Interface changes in a minibinder against an excisionase family DNA binding protein

Target, from Alphaproteobacteria: METMNSSLRTESSLFNTREAADYLNLSKSTLDMKRLKGGGPVFCALGRRVVYKRSDLDAWVDANRRRSTSEVA

Starting binder, 82 residues: SVAELRERLPEAFGAAIGKADNEEQADAYDFQYFEVKRLFEAIAAGEPVSDEEIDRVADTVDSPELRRIARETLRELKRLMQ

The site on the target combined a helical face (K28, D32, M33, R35, L36, K37) with strands and loops carrying F43, A45, R48, R49 and V50, and extended to N16, T17 and R18. It was rich in positive charge, with hydrophobic side chains interspersed. The binder met it with helices 1 and 2. All structures and outcomes below were computed by a structure prediction model, not measured, and real binding may differ.

Variant 1. The changes were E7W and Y33W. In the parent sequence, meaning the best design so far, E7 on helix 1 formed a salt bridge with target K37, while Y33 on helix 2 lay against target L36 and hydrogen-bonded to its backbone. The pair was predicted to underperform the parent sequence by a wide margin and was dropped. No reliable complex emerged. The lost charge pair or the bulk of two indole rings could have been responsible.

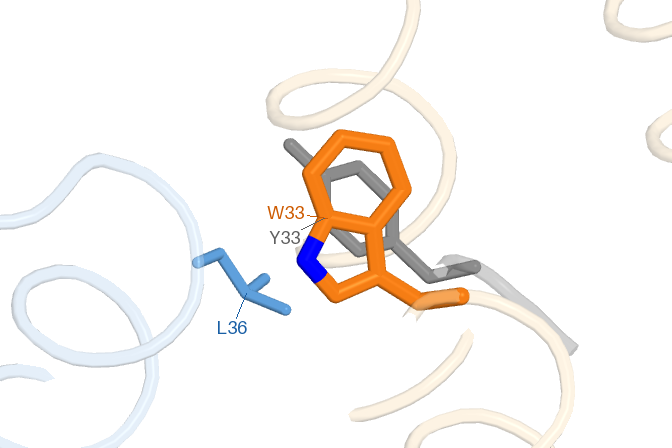
Y33W beside target L36, with the old side chain in gray, the new one in orange and target residues in blue. Dashes in these pictures mark polar contacts in a single prediction; the text goes by what most predictions agree on, which may be fewer bonds.

Variant 2. P10S replaced a helix 1 proline that rested against target L36 and K37. The prediction was a much worse binder, which the model could not place with confidence. Serine is small and polar, and probably made a poor substitute for the nonpolar ring against the leucine and the lysine's carbon chain.

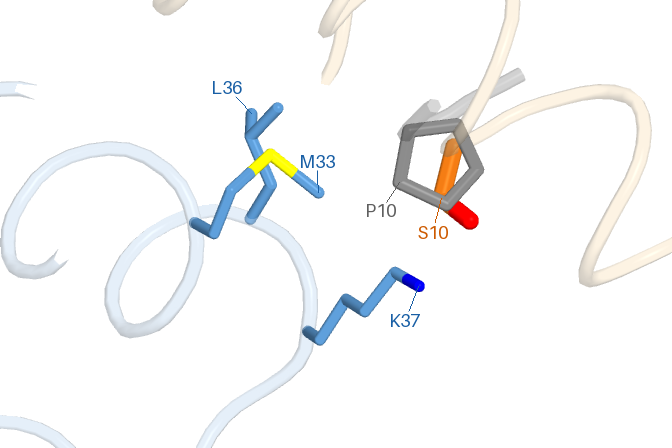
P10S with target M33, L36 and K37.

Variant 3. E23V altered a helix 2 glutamate that touched and hydrogen-bonded to target N16 and formed a salt bridge with target R49. Modelling placed it below the parent sequence. V23 made no consistent contact with the target, presumably because a short hydrocarbon side chain could neither reach these polar partners nor bond with them.

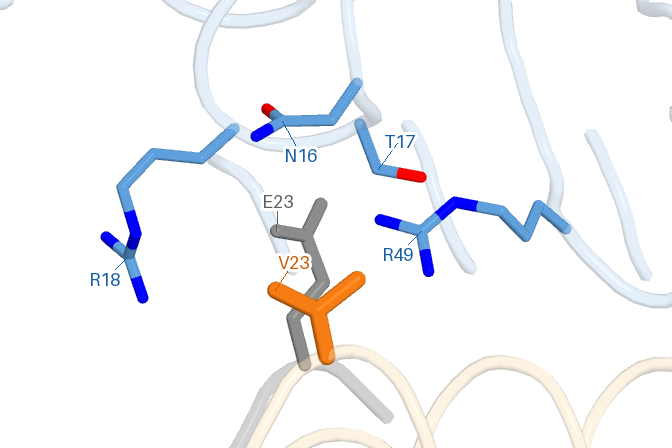
E23V with target N16, T17, R18 and R49.

Variant 4. P10F was combined with E11Q. P10 had sat against target L36 and K37, whereas its neighbour E11 only grazed target M33. Carrying both changes, the binder was expected to bind far worse than the parent sequence. Its position on the target became uncertain. A phenyl ring may have been too large for the proline's niche, although the loss of negative charge at 11 could also have contributed.

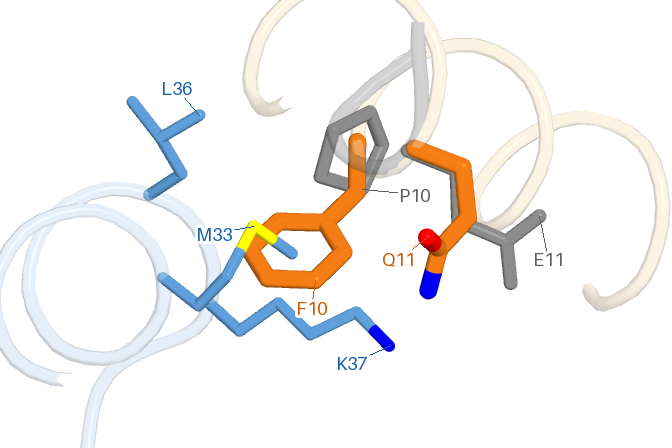
P10F and E11Q laid onto the parent's pose, with target M33, L36 and K37.

Variant 5. E24D and D27F were made together on helix 2. E24 had only brushed target R49. D27 had nestled against target R49 and V50, pairing with the arginine's charge and hydrogen-bonding to the valine's backbone. Predicted binding was greatly diminished, and no dependable binding mode was found. Phenylalanine can make neither the salt bridge nor the hydrogen bond, so D27F seemed the likelier cause, but it was not tested alone.

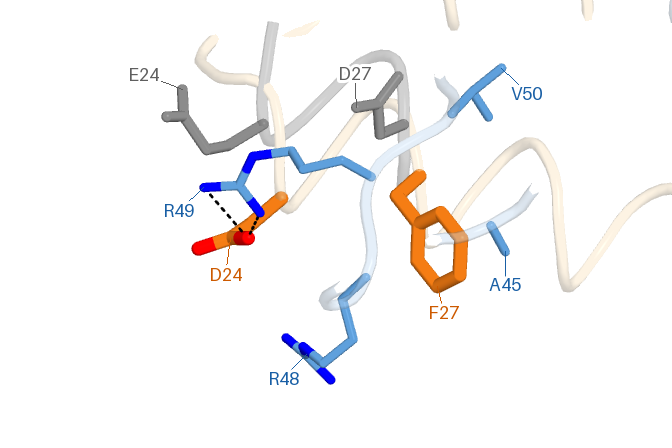
D27F and E24D with target A45, R48, R49 and V50.

Variant 6. I17D replaced a helix 1 isoleucine in contact with target L36. In the prediction it fell far short of the parent sequence, with no trustworthy placement. A carboxylate is costly to strip of water against a leucine, and it might also have been repelled by nearby target D32.

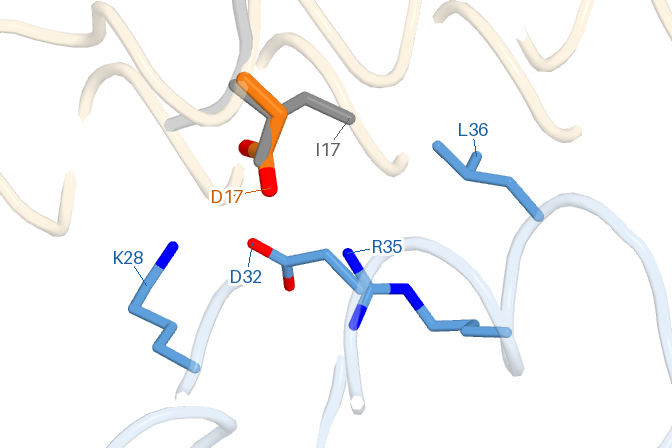
I17D with target K28, D32, R35 and L36.

Variant 7. E7K reversed the charge that paired with target K37, and F34E replaced a helix 2 ring seated among target R35, L36 and F43. The computed result was a far worse binder. The complex was too uncertain to read contacts from. Repulsion between the two lysines and loss of aromatic packing were both plausible causes, and this variant could not separate them.

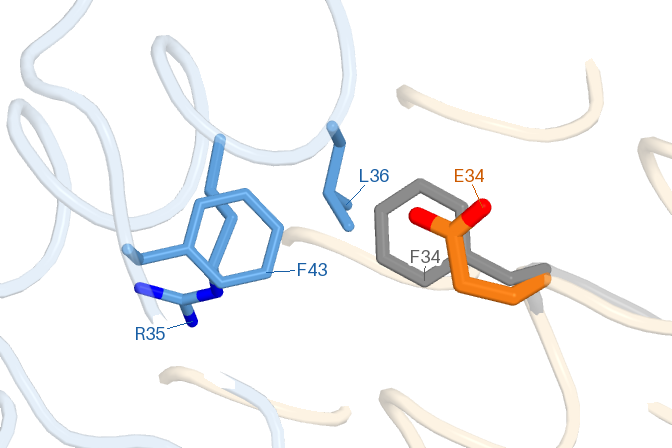
F34E laid onto the parent's pose, with target R35, L36 and F43.

Variant 8. Y33L changed the tyrosine that covered target L36 and bonded to its backbone. The model put it far below the parent sequence and gave it no convincing pose. Leucine kept hydrophobic character but had neither a flat ring nor a hydrogen bond donor, which suggested that hydrophobicity alone was insufficient here.

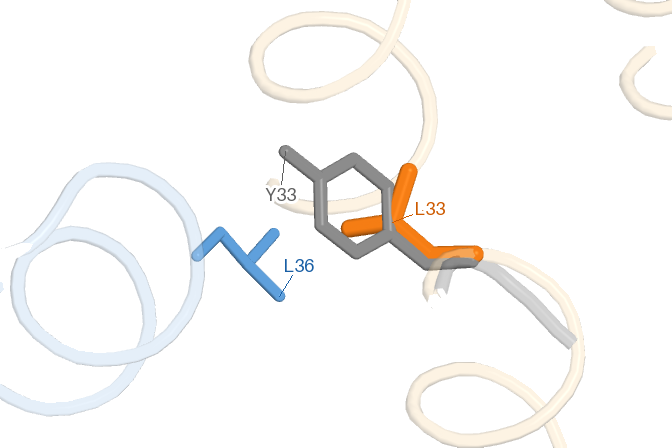
Y33L laid onto the parent's pose, beside target L36.

Variant 9. D27Q put a longer, neutral amide in place of the aspartate that engaged target R49 and the backbone of target V50. With this change, the binder was predicted to bind much more weakly than the parent sequence. It could not be positioned reliably. Glutamine can still hydrogen-bond, so the result pointed to a need for aspartate's charge, its short reach, or both.

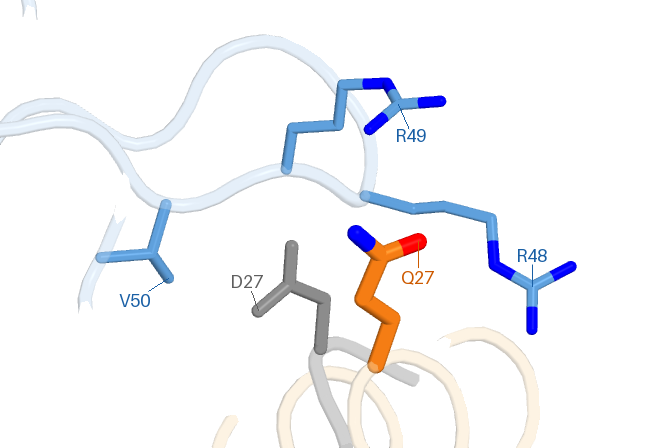
D27Q with target R48, R49 and V50.

Variant 10. F13E altered a helix 1 phenylalanine that made only glancing contact with target L36. Expected binding was sharply reduced, and the bound arrangement was left unresolved. So slight a contact did not explain the result. The ring may have supported the binder's own helix packing, which a charged residue could disturb.

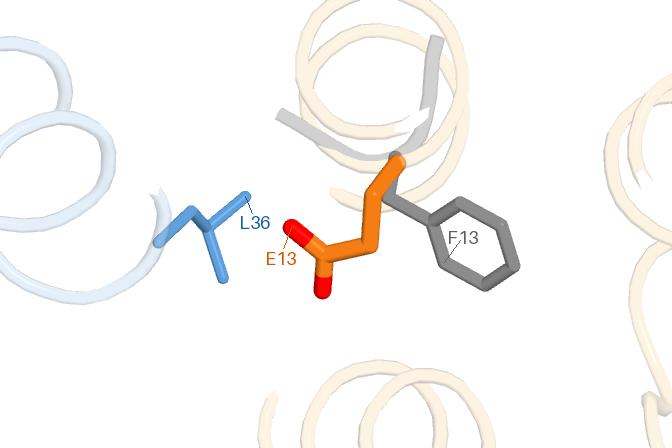
F13E laid onto the parent's pose, beside target L36.

Variant 11. P10A was paired with A26V. P10 had leaned on target L36 and K37, and A26 on helix 2 had no regular partner on the target. This pair was computed to underperform the parent sequence heavily, yielding no credible complex. Alanine may have lacked the shape or backbone constraint of proline, or the branched valine may have crowded the interface.

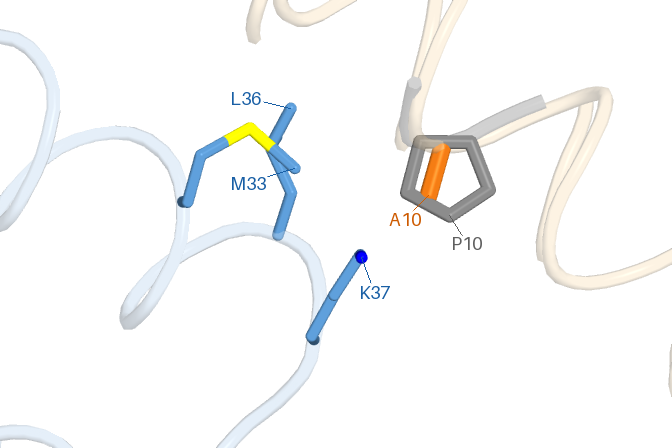
P10A with target M33, L36 and K37.

Variant 12. E23I replaced the glutamate that bonded to target N16 and R49. The model predicted a much poorer binder and did not settle on a placement. Like valine, isoleucine could make neither polar interaction, and both are β-branched residues less suited to a helix than glutamate. The contacts did not show why isoleucine fared worse than valine.

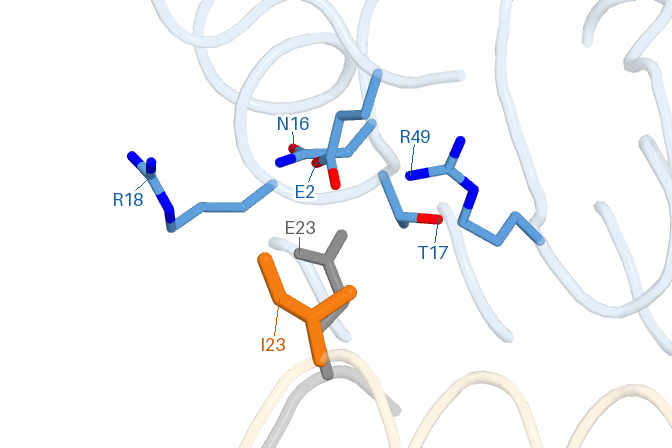
E23I with target E2, N16, T17, R18 and R49.

Variant 13. A26S and Y33W were introduced together. A26 had made no lasting contact, and Y33 had held target L36 through packing and a bond to its backbone. The prediction ranked the variant below the parent sequence. W33 kept both interactions, and S26 gained a hydrogen bond to target K28. Elsewhere, P10 lost contact with target L36, E23 lost its hydrogen bond to target N16, and F34 came away from target R35. The larger side chains may have shifted the binder, costing more than the new bond returned.

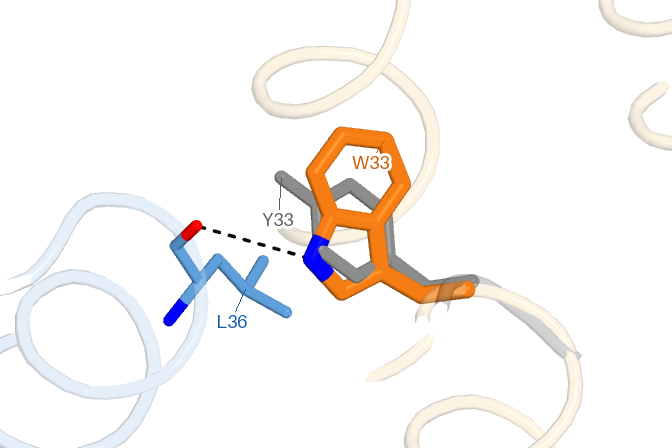
Y33W beside target L36.

Variant 14. E7R changed the glutamate that formed the salt bridge with target K37. Carrying arginine, the binder was expected to bind far worse than the parent sequence. No well-defined complex resulted. A positive side chain facing a lysine, on an already basic site, probably turned attraction into repulsion.

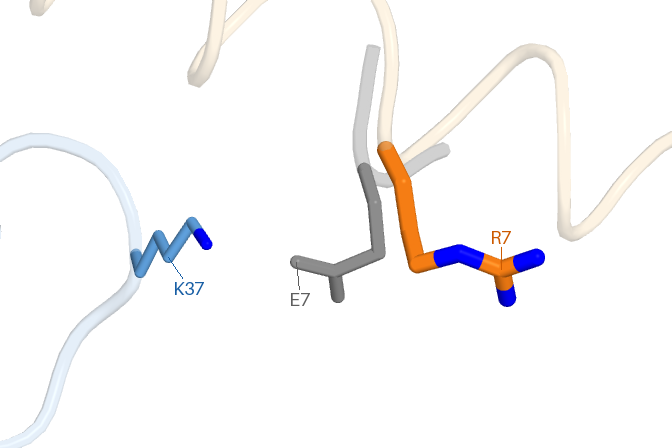
E7R beside target K37.

Variant 15. Y33E placed an acid where tyrosine had contacted target L36 and its backbone. Modelled binding was strongly diminished, and the pose was unreliable. Glutamate offered neither a ring nor a donor for a backbone carbonyl. Negative charge apparently did not suit this spot, despite the basic character of the site overall.

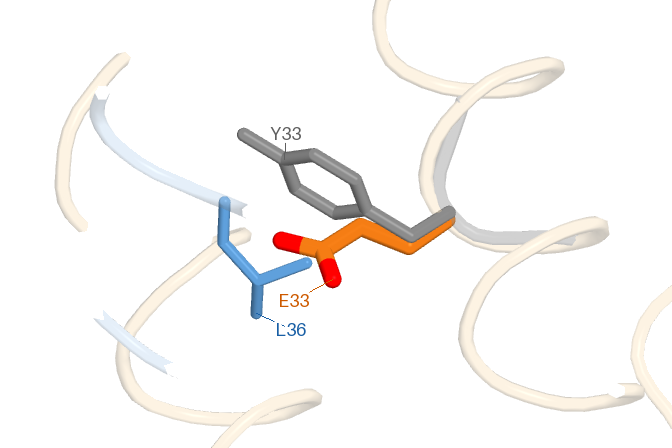
Y33E laid onto the parent's pose, beside target L36.

Variant 16. E7D and A26G were made on the parent sequence, which was still the starting design. E7 had paired with target K37, and A26 had no persistent contact. The variant was predicted to outperform the parent sequence, and both changes were carried forward. D7 only skimmed target K37 and G26 found no steady partner, so the contacts did not explain the gain, and neither change could be credited alone. Glycine might have let helix 2 settle closer. The salt bridge at 7 appeared dispensable, at least with a negative charge retained.

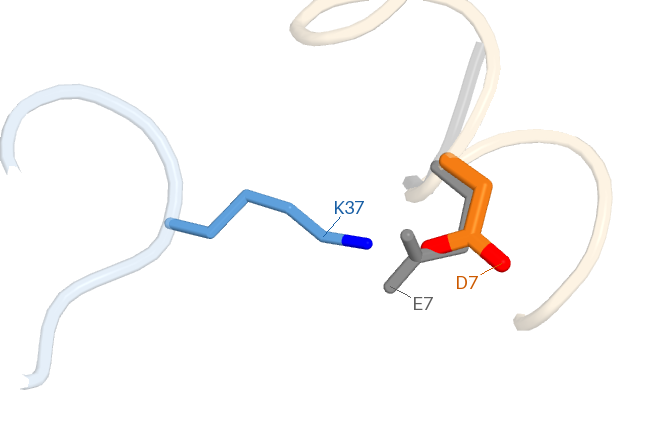
E7D beside target K37.

Variant 17. Y33I and F34L made two aromatic residues aliphatic. Y33 had covered target L36 and bonded to its backbone, and F34 had lain against target R35, L36 and F43. The prediction was a far worse binder than the new parent sequence. I33 still touched target L36 but lacked the hydrogen bond, and L34 had no stable contact. The binder's own K37 picked up a bond to the backbone of target L36, which evidently did not compensate. The smaller side chains probably could not cover the surface that the rings had.

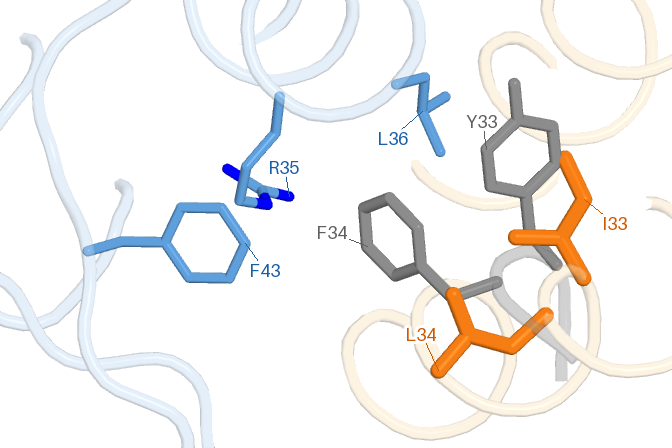
F34L and Y33I with target R35, L36 and F43.

Variant 18. D30T changed a helix 2 aspartate that touched target R35 and V50, formed a salt bridge with that arginine, and sat close to the like charge of target D32. Modelling placed it above the parent sequence, and the change was kept. T30 preserved the packing and hydrogen-bonded to target R35. Relief of the repulsion from target D32 likely outweighed the loss of the salt bridge.

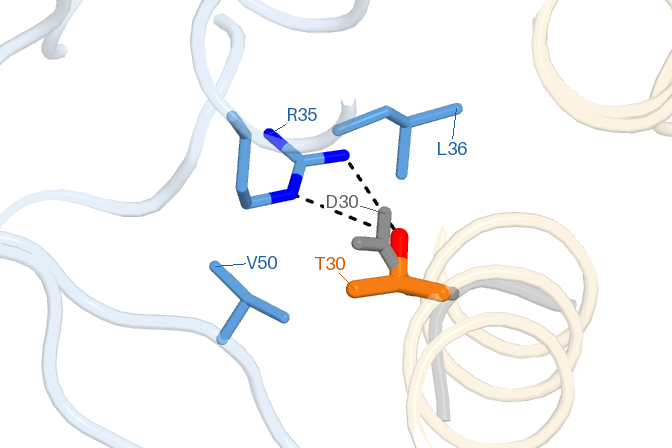
D30T with target R35, L36 and V50.

Variant 19. E11Q was combined with T30E. E11 had lightly touched target M33 and K37, while T30 had fitted against target R35 and V50 and bonded to the arginine. With these changes, the binder was predicted to bind far worse than the parent sequence. E30 formed a salt bridge with target R35 and touched target L36, but brought negative charge back near target D32. D7 gained a salt bridge with target K37, and F34 gained packing against target L36. However, I17 parted from target D32, and D27 lost both its packing against target R49 and its bond to the target V50 backbone. The long acid probably displaced helix 2, though a contribution from E11Q could not be excluded.

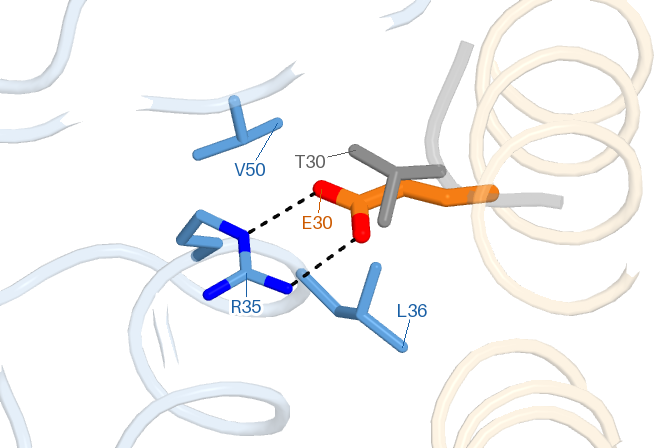
T30E with target R35, L36 and V50.

The best design was variant 18, which carried E7D, A26G and D30T. It was predicted to bind far better than the starting design, with a confidently modelled interface.

Final binder: SVAELRDRLPEAFGAAIGKADNEEQGDAYTFQYFEVKRLFEAIAAGEPVSDEEIDRVADTVDSPELRRIARETLRELKRLMQ

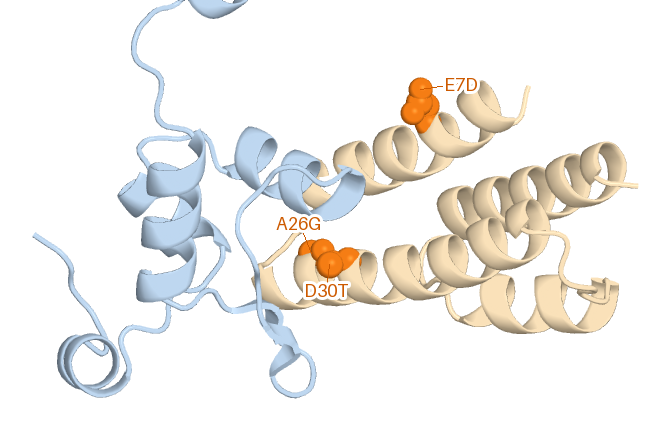
The whole final complex, with the target in pale blue, the binder in pale orange and the side chains that differ from the start as orange spheres.

Overall, the predictions favored a binder that surrounded target L36 and its neighbours with nonpolar surface. In the final model, P10 rested on target K37, I17 on target D32 and L36, and F34 on target R35 and F43, while Y33 supplied both a ring and a hydrogen bond to the target L36 backbone. F31 spanned target A45, R48, R49 and V50, but was never varied. Every variant that replaced P10, put an acid at 13, 17, 33 or 34, or made 33 or 34 aliphatic ranked far lower, although several carried a second change.

The predictions favored negative charge only at particular binder positions. These were a short aspartate at 27, against target R49 and the V50 backbone; a glutamate at 23, which paired with target R18 in the final model; and an acid at 7, near target K37. Hydrophobic residues at these positions, and positive charge at 7, were disfavored. At 26, glycine accompanied a gain and larger residues accompanied losses, always alongside another change. At 30, where target R35 and D32 presented opposite charges close together, the predictions favored a small, neutral hydrogen-bonding side chain, threonine, over an acid.